The target is a bacterial AraC effector-binding domain-containing protein.

Target sequence: MTKGFKIIGISVRTSNRDNQAAQDLGNLWNQFYSENIFDKIPNKASNKILSIYTDYKSDYTDEYTTIIGVPVTSLENIPKGLIGREFEPDNFQKFTAKGEMPKAVVEVWCNIWDKDKDLNRKYSYDFEVYDEKSQNGSDSEVEIYIATNNHS

Starting binder: SEAEEEFRAITELYNAIMEQAERELERLERSGGGSDEERARKLFRLIVIVAVLFYWIKNMVANGADEDQVLSDIAFLERLLRELKRFLRQ

The two are predicted to dock like this:
Amino acid sequence: MTKGFKIIGISVRTSNRDNQAAQDLGNLWNQFYSENIFDKIPNKASNKILSIYTDYKSDYTDEYTTIIGVPVTSLENIPKGLIGREFEPDNFQKFTAKGEMPKAVVEVWCNIWDKDKDLNRKYSYDFEVYDEKSQNGSDSEVEIYIATNNHS
Amino acid sequence: SEAEEEFRAITELYNAIMEQAERELERLERSGGGSDEERARKLFRLIVIVAVLFYWIKNMVANGADEDQVLSDIAFLERLLRELKRFLRQ
Repeated sequence: MTKGFKIIGISVRTSNRDNQAAQDLGNLWNQFYSENIFDKIPNKASNKILSIYTDYKSDYTDEYTTIIGVPVTSLENIPKGLIGREFEPDNFQKFTAKGEMPKAVVEVWCNIWDKDKDLNRKYSYDFEVYDEKSQNGSDSEVEIYIATNNHS
Repeated sequence: SEAEEEFRAITELYNAIMEQAERELERLERSGGGSDEERARKLFRLIVIVAVLFYWIKNMVANGADEDQVLSDIAFLERLLRELKRFLRQ
């Protein structure tokens, strides 16, 4: 279960159709690092980088917004070119991707999509957490949070 | 390098199979649902997964990532591409 949070970062509107997301997500991550976005974000609440999927038109088969950003304590003084968002508290089911990236994360998402209806997904927002555990070669870990209508 | 040669080879296979897969998905979606709806959903998932992995590897090669890691990921992509090809033959 996750409390609400504020985030500052960069975003793109995309979909999983026509290889759009595959290219847009890669470009967004490249932008995040090449433009030193992490260093530009003020008021950091943590050193974690979140990849957030939100503003779903329907489900994973349709348009959605992706945000790459860092949790912050305040949305004041958002740098030019960056966006700020606030996310309400929600209920999540957590999955842990363990192993070499990107294979480990890809395999977890495959399982999530195979169980899509069984998970009772809310499609409010979903996110992946990247910190020092995510950069440990074959021992890497990435947590993936899926919003659900269920209580744990 | 070996990784670069392998990536050029997998790119040709990727382009050929994905072109076929995208056409089949369009065909299934035009058919108006019915028995083809589940097949379209499975095909859609495979297309997305394969594309994400392909562009990940492309970025690794462009950025000079570790050769053994790139080759391992190419092998994984090749397995997924062959699974997709088998799916298209059904």

Nothing here was measured at the bench: the structures and all effects on binding are a model's predictions.

## Variant 1: A51M

A51M is a large predicted loss against the starting design, which remains the incumbent. A51 lies on the binder's second helix and rests against target N19. With methionine there, the model cannot place the binder with any confidence, so there are no new contacts to read. The likely explanation is that the helix runs too close to this target loop to accommodate a long side chain.

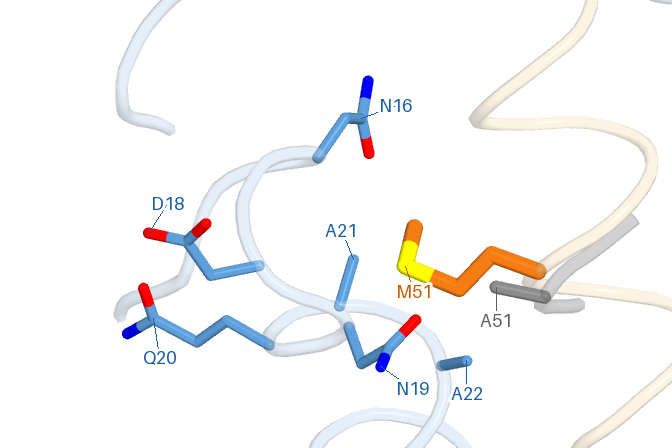
A51M, with the old side chain in gray, the new one in orange, and target N16, D18, N19, Q20, A21 and A22 in blue. In every panel, a dashed line is a polar contact in that particular model; the text goes by what most predictions agree on, which may be fewer bonds.

## Variant 2: A51M+Y55H

The pair A51M+Y55H is inferior by the score. In the incumbent, Y55 sits one helical turn beyond A51 and lies against target A22 and Q23, so both swaps fall on the same stretch of interface. Again no reliable binding geometry emerges. The loss is milder than with A51M alone, but without a dependable structure we cannot say how histidine softens it.

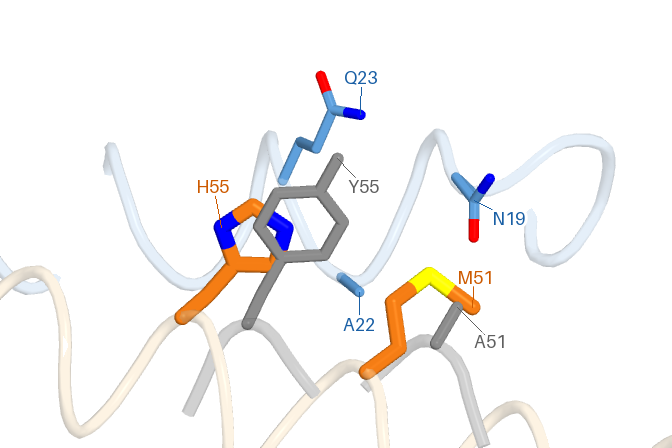
Y55H and A51M beside target N19, A22 and Q23.

## Variant 3: R45M+Y55S

The calculation disfavors R45M+Y55S. On helix 2, binder R45 leans on target W113 and forms a salt bridge with target D114; methionine touches both but has no charge to offer. Serine at 55 stays against target A22 and hydrogen-bonds to its backbone, yet no longer reaches Q23. Binder A51 also loses contact with target N19. Either the missing charge pair or the reduced packing could be responsible.

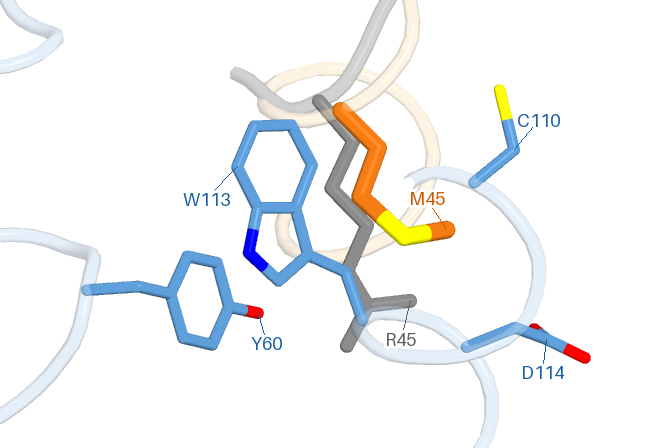
R45M with target Y60, C110, W113 and D114.

## Variant 4: F44L+A51I

F44L+A51I is far inferior by the score. The incumbent's F44, on helix 2, spreads its ring across target loop residues N16, R17, Y60 and T61, while A51 meets target N19. The variant's placement is too uncertain to interpret. Leucine may cover those loops poorly, and branched isoleucine may crowd N19. Crowding would fit the A51M result, although these two swaps cannot be separated.

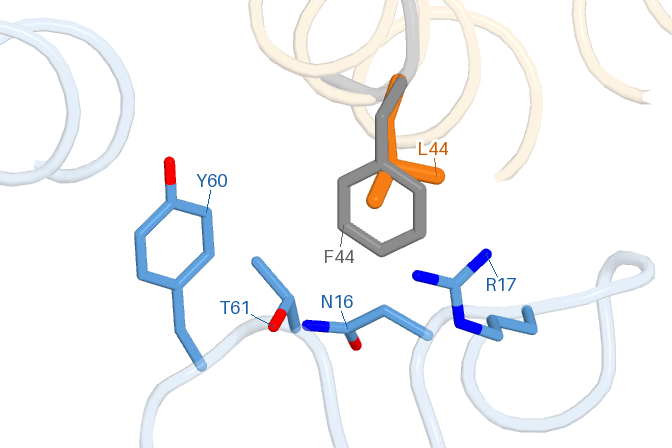
F44L, with the variant laid onto the earlier design's pose, near target N16, R17, Y60 and T61.

## Variant 5: I47V+D73M

With I47V+D73M comes a predicted loss. Binder position 47, on helix 2, only grazes target N19 with either side chain. On helix 3, D73 hardly reaches target P102, whereas methionine settles against P102 and K103. Binder I49 also picks up target W113, and binder F76 adds target V106 and E107. The contacts do not explain the loss, a reminder that extra packing need not improve a design.

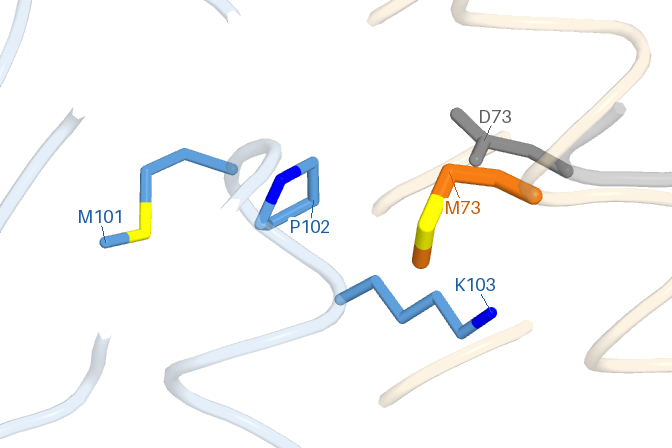
D73M next to target M101, P102 and K103.

## Variant 6: M18D+L46R

M18D+L46R is a predicted gain and becomes the incumbent. On helix 1, M18 merely brushes target N19, but aspartate hydrogen-bonds to it, a natural role for a carboxylate facing a polar loop. Position 46, on helix 2, has no lasting contact with the target before or after.

Elsewhere, binder R45 gains target Y60 while giving up its salt bridge to D114, binder I49 reaches target W113, and binder Q69 hydrogen-bonds to the backbone of target M101. The bond to N19 is the most direct explanation, but an indirect contribution from L46R remains possible.

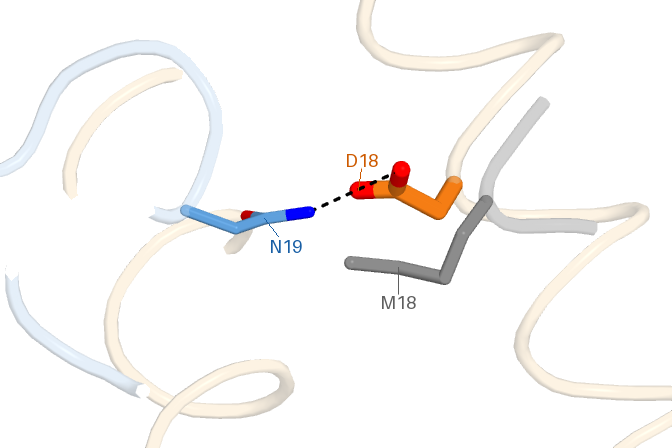
M18D facing target N19.

## Variant 7: Y55K

Y55K is strongly disfavored by the calculation. Lysine keeps the tyrosine's contacts with target A22 and Q23 and even adds G26, so the contacts alone do not account for the result. Perhaps a flexible, positively charged side chain is a poor match for this face of the target helix, where it finds no salt bridge to repay any lost hydration.

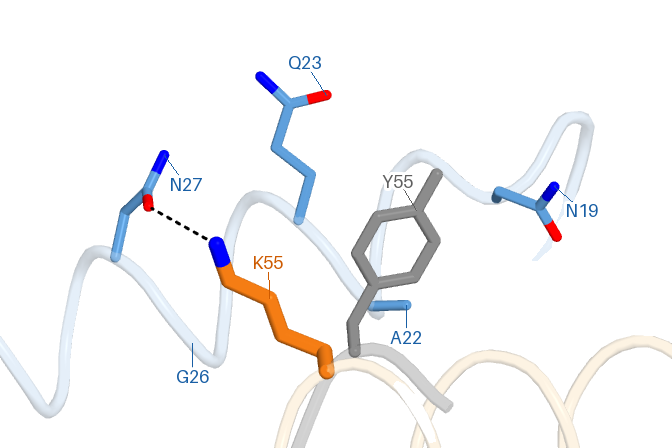
Y55K with target N19, A22, Q23, G26 and N27.

## Variant 8: D73N

The single swap D73N is superior by the score and is carried forward. Aspartate only skims target M101 and P102. Asparagine hydrogen-bonds to the backbone of M101 and K103 and nestles against P102 between them. It is nearly the same size as aspartate, but it is neutral and can donate hydrogen bonds as well as accept them, which probably suits the exposed backbone of this loop.

Nearby contacts develop too: binder W56 meets target V105, binder M60 meets target P102, and binder Q69 meets target E100.

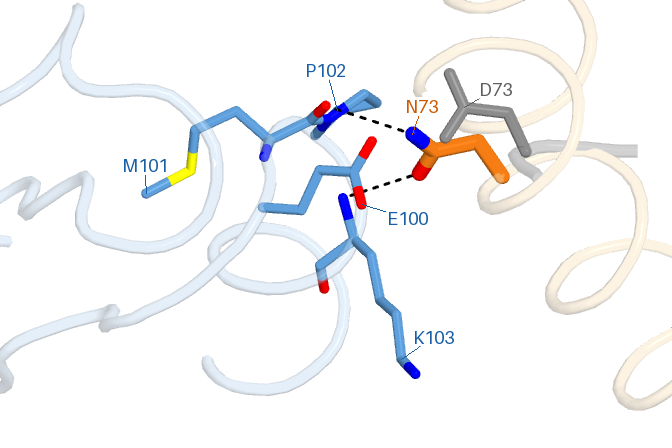
D73N alongside target E100, M101, P102 and K103.

## Variant 9: V48A+M60L

The calculation favors V48A+M60L, and both helix 2 swaps join the incumbent. V48 touches target N16 and W113, while the smaller alanine keeps only W113. Leucine at 60 lies against target P102, as methionine did.

More changes away from the swaps. Binder R41 forms a salt bridge with target D59, binder R45 recovers its bridge to target D114, and binder W56 reaches target V106. Binder R79 is no longer near the like charge of target K103. In exchange, binder S72 loses a hydrogen bond to target E100, and binder F76 leaves V106. The helix may be seating more comfortably, though neither swap can be credited alone.

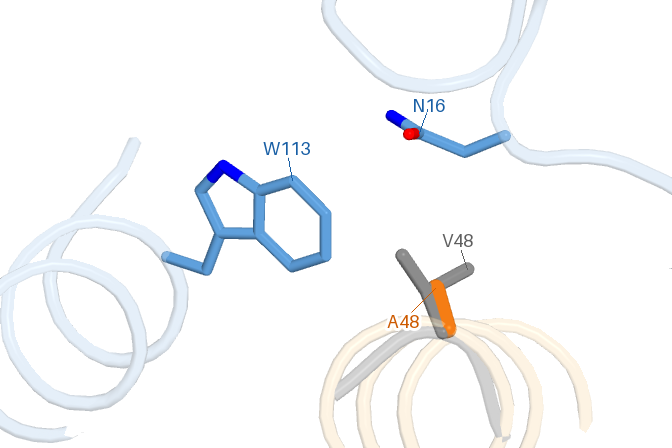
V48A with target N16 and W113.

## Variant 10: N73R

A large predicted loss follows from N73R. Arginine keeps the backbone hydrogen bond to target M101 and finds a salt bridge with target E100, but gives up the bond to K103 and the packing against P102 and K103. The whole binder shifts. Its F44 gains target W113 and loses N16, and its R45 picks up target C110 and N111. The salt bridges from binder E29 to target R17 and from binder R41 to target D59 both break. Arginine seems too long for the site, making a local charge pair at the expense of distant ones.

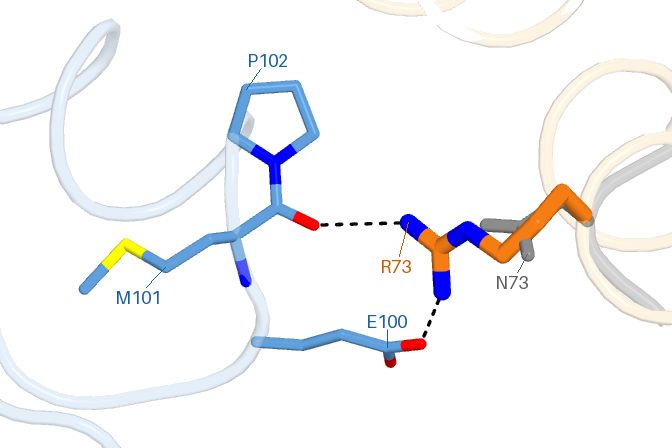
N73R, with the old binder laid onto the new pose, near target E100, M101 and P102.

## Variant 11: W56F+N59I

By the score, W56F+N59I is far inferior. On the incumbent's helix 2, W56 covers a hydrophobic patch formed by target P102, V105 and V106, and N59 hydrogen-bonds to target N30. The model finds no convincing arrangement for the variant. Phenylalanine offers less surface than tryptophan, and an isoleucine side chain cannot hydrogen-bond, so either swap or both could be to blame.

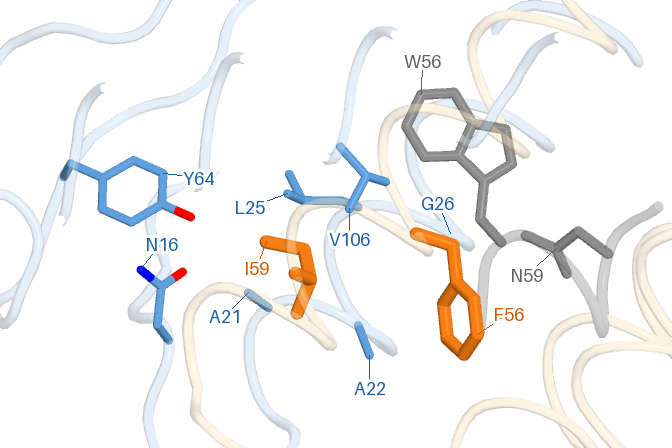
W56F and N59I with target N16, A21, A22, L25, G26, Y64 and V106.

## Variant 12: D68K

D68K is about level by the score, and the incumbent stays. Neither side chain at this helix 3 position engages the target consistently, which probably explains why charge reversal is tolerated. Binder R41 does lose its salt bridge to target D59 and ends up near the like charge of target K117, suggesting that this bridge is not essential.

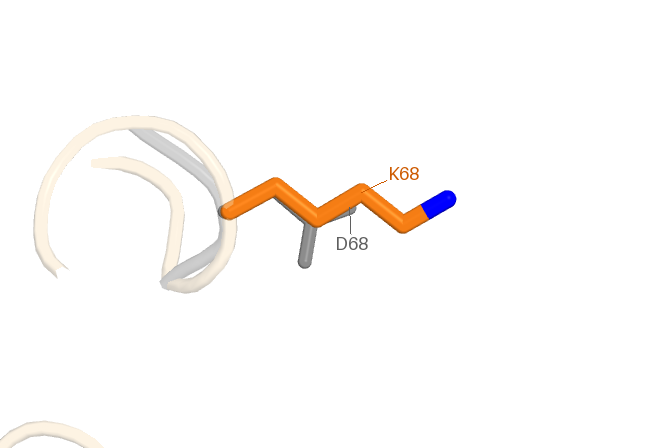
D68K, with no target residue close enough to be drawn.

## Variant 13: V52I+Y55K

V52I+Y55K brings a large predicted loss. Both helix 2 positions still touch target A22, but 55 loses Q23. Binder D18 and N59 also lose their hydrogen bonds to target N19 and N30, respectively, and binder W56 parts from target V105, although binder F76 regains target V106. Since Y55K alone was heavily disfavored on an earlier incumbent, lysine may be enough to explain this; the effect of V52I is unresolved.

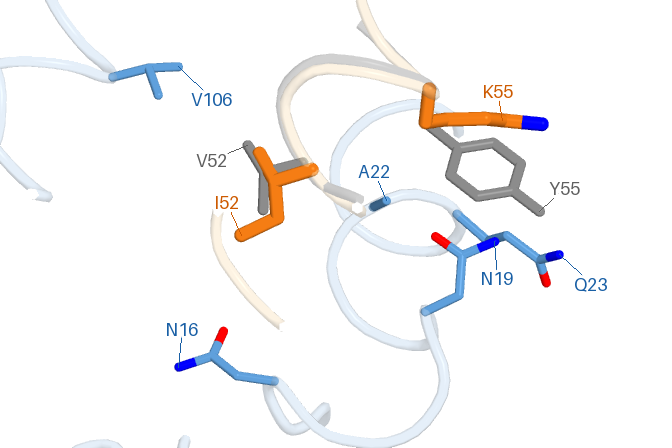
Y55K and V52I with target N16, N19, A22, Q23 and V106.

## Variant 14: N73H

The calculation strongly disfavors N73H. Locally, little explains it: histidine retains the backbone hydrogen bonds to target M101 and K103 and lies against E100, P102 and K103. Farther off, binder R41 loses target D59, binder L53 loses target V106, and binder W56 loses target V105, while binder F76 gains V106. A plausible reading is that the bulkier ring keeps its own bonds while disturbing the fit of helix 2.

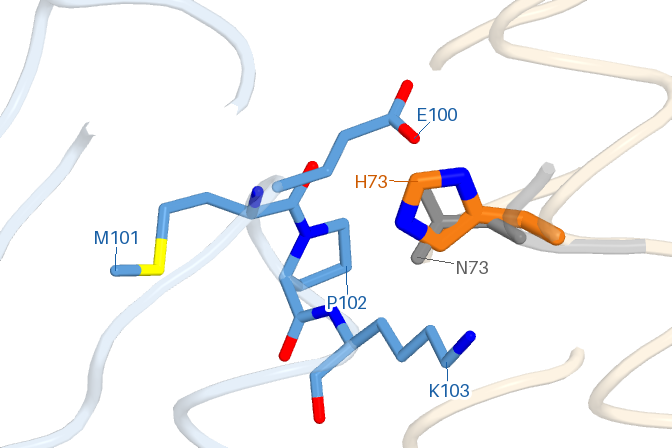
N73H beside target E100, M101, P102 and K103.

## Variant 15: E22Q+K58E

E22Q+K58E gives essentially no predicted change and is not kept. On helix 1, binder E22 sits near another negative charge, target D18. Glutamine removes that pairing and makes only glancing contact with target D18 and N19. Position 58, on helix 2, has no stable target partner either way, and binder A48 gains target N16. The apparent repulsion may cost little, perhaps because water screens it.

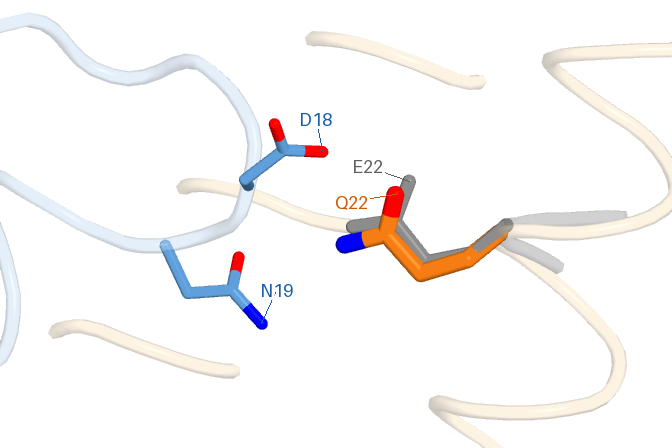
E22Q near target D18 and N19.

## Variant 16: E22Q+Y55E

The calculation neither favors nor disfavors E22Q+Y55E, so the incumbent stands. Binder Q22 again skims target D18 and N19. Glutamate at 55 holds target A22 but not Q23, while binder A48 gains target N16 and binder F76 gains target V106. Unless E22Q masks a loss, the aromatic ring at 55 is dispensable. That points to positive charge, more than the missing ring, as the likely trouble with lysine.

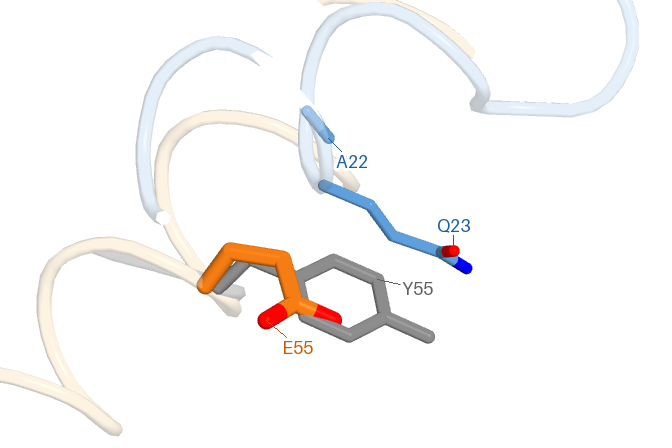
Y55E with target A22 and Q23.

## Variant 17: E22Q+D68K

E22Q+D68K roughly ties with the incumbent by the score, and neither swap is adopted. Glutamine once more replaces the like-charge pairing at target D18 with light contact to D18 and N19. Binder position 68 stays uninvolved, and binder A48 picks up target N16. This agrees with the other variants containing either swap, all of which were about neutral.

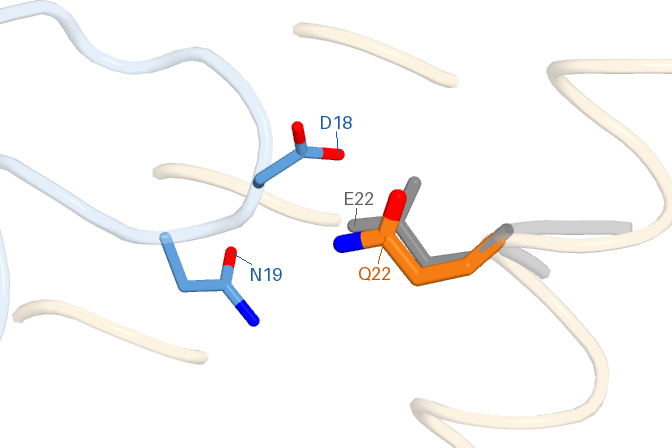
E22Q beside target D18 and N19.

## The final design

The best design is variant 9, which carries M18D+L46R+V48A+M60L+D73N. It is far superior to the start by the score, and its interface is predicted with confidence.

Final binder: SEAEEEFRAITELYNAIDEQAERELERLERSGGGSDEERARKLFRRIAIVAVLFYWIKNLVANGADEDQVLSNIAFLERLLRELKRFLRQ

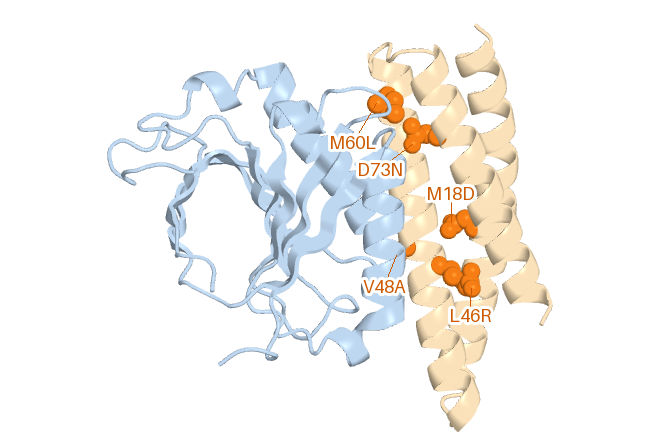
The whole final complex, with the target in pale blue, the binder in pale orange and the side chains that differ from the start as orange spheres.

## What the predictions favor

The modelled interface rests on binder helix 2, which mixes large hydrophobic side chains with small ones. Its F44 covers target N16, R17, Y60 and T61; its A48 and I49 meet target W113; and its L53, W56 and L60 share the patch of target P102, V105 and V106. The predictions support keeping F44 and W56, though each was replaced only alongside another swap. They favor alanine at binder 51, opposite target N19, and the combination of alanine at 48 with leucine at 60.

Around this core, the favored design matches polar groups to the target. The clearest preference is asparagine at binder 73, a compact, neutral partner for the backbone of target M101 and K103. Aspartate at binder 18, favored together with L46R, hydrogen-bonds to target N19, and binder N59 and N63 do the same with target N30. Binder E29, R41 and R45 pair with target R17, D59 and D114, respectively, although the value of each bridge is not isolated.

The calculation argues against bulk at binder 51, lysine at 55, and arginine or histidine at 73. It appears to accept tyrosine or glutamate at 55 and is largely indifferent to the charge changes tried at 22, 58 and 68. Overall, it favors side chains that fit their own site while leaving the rest of the interface seated.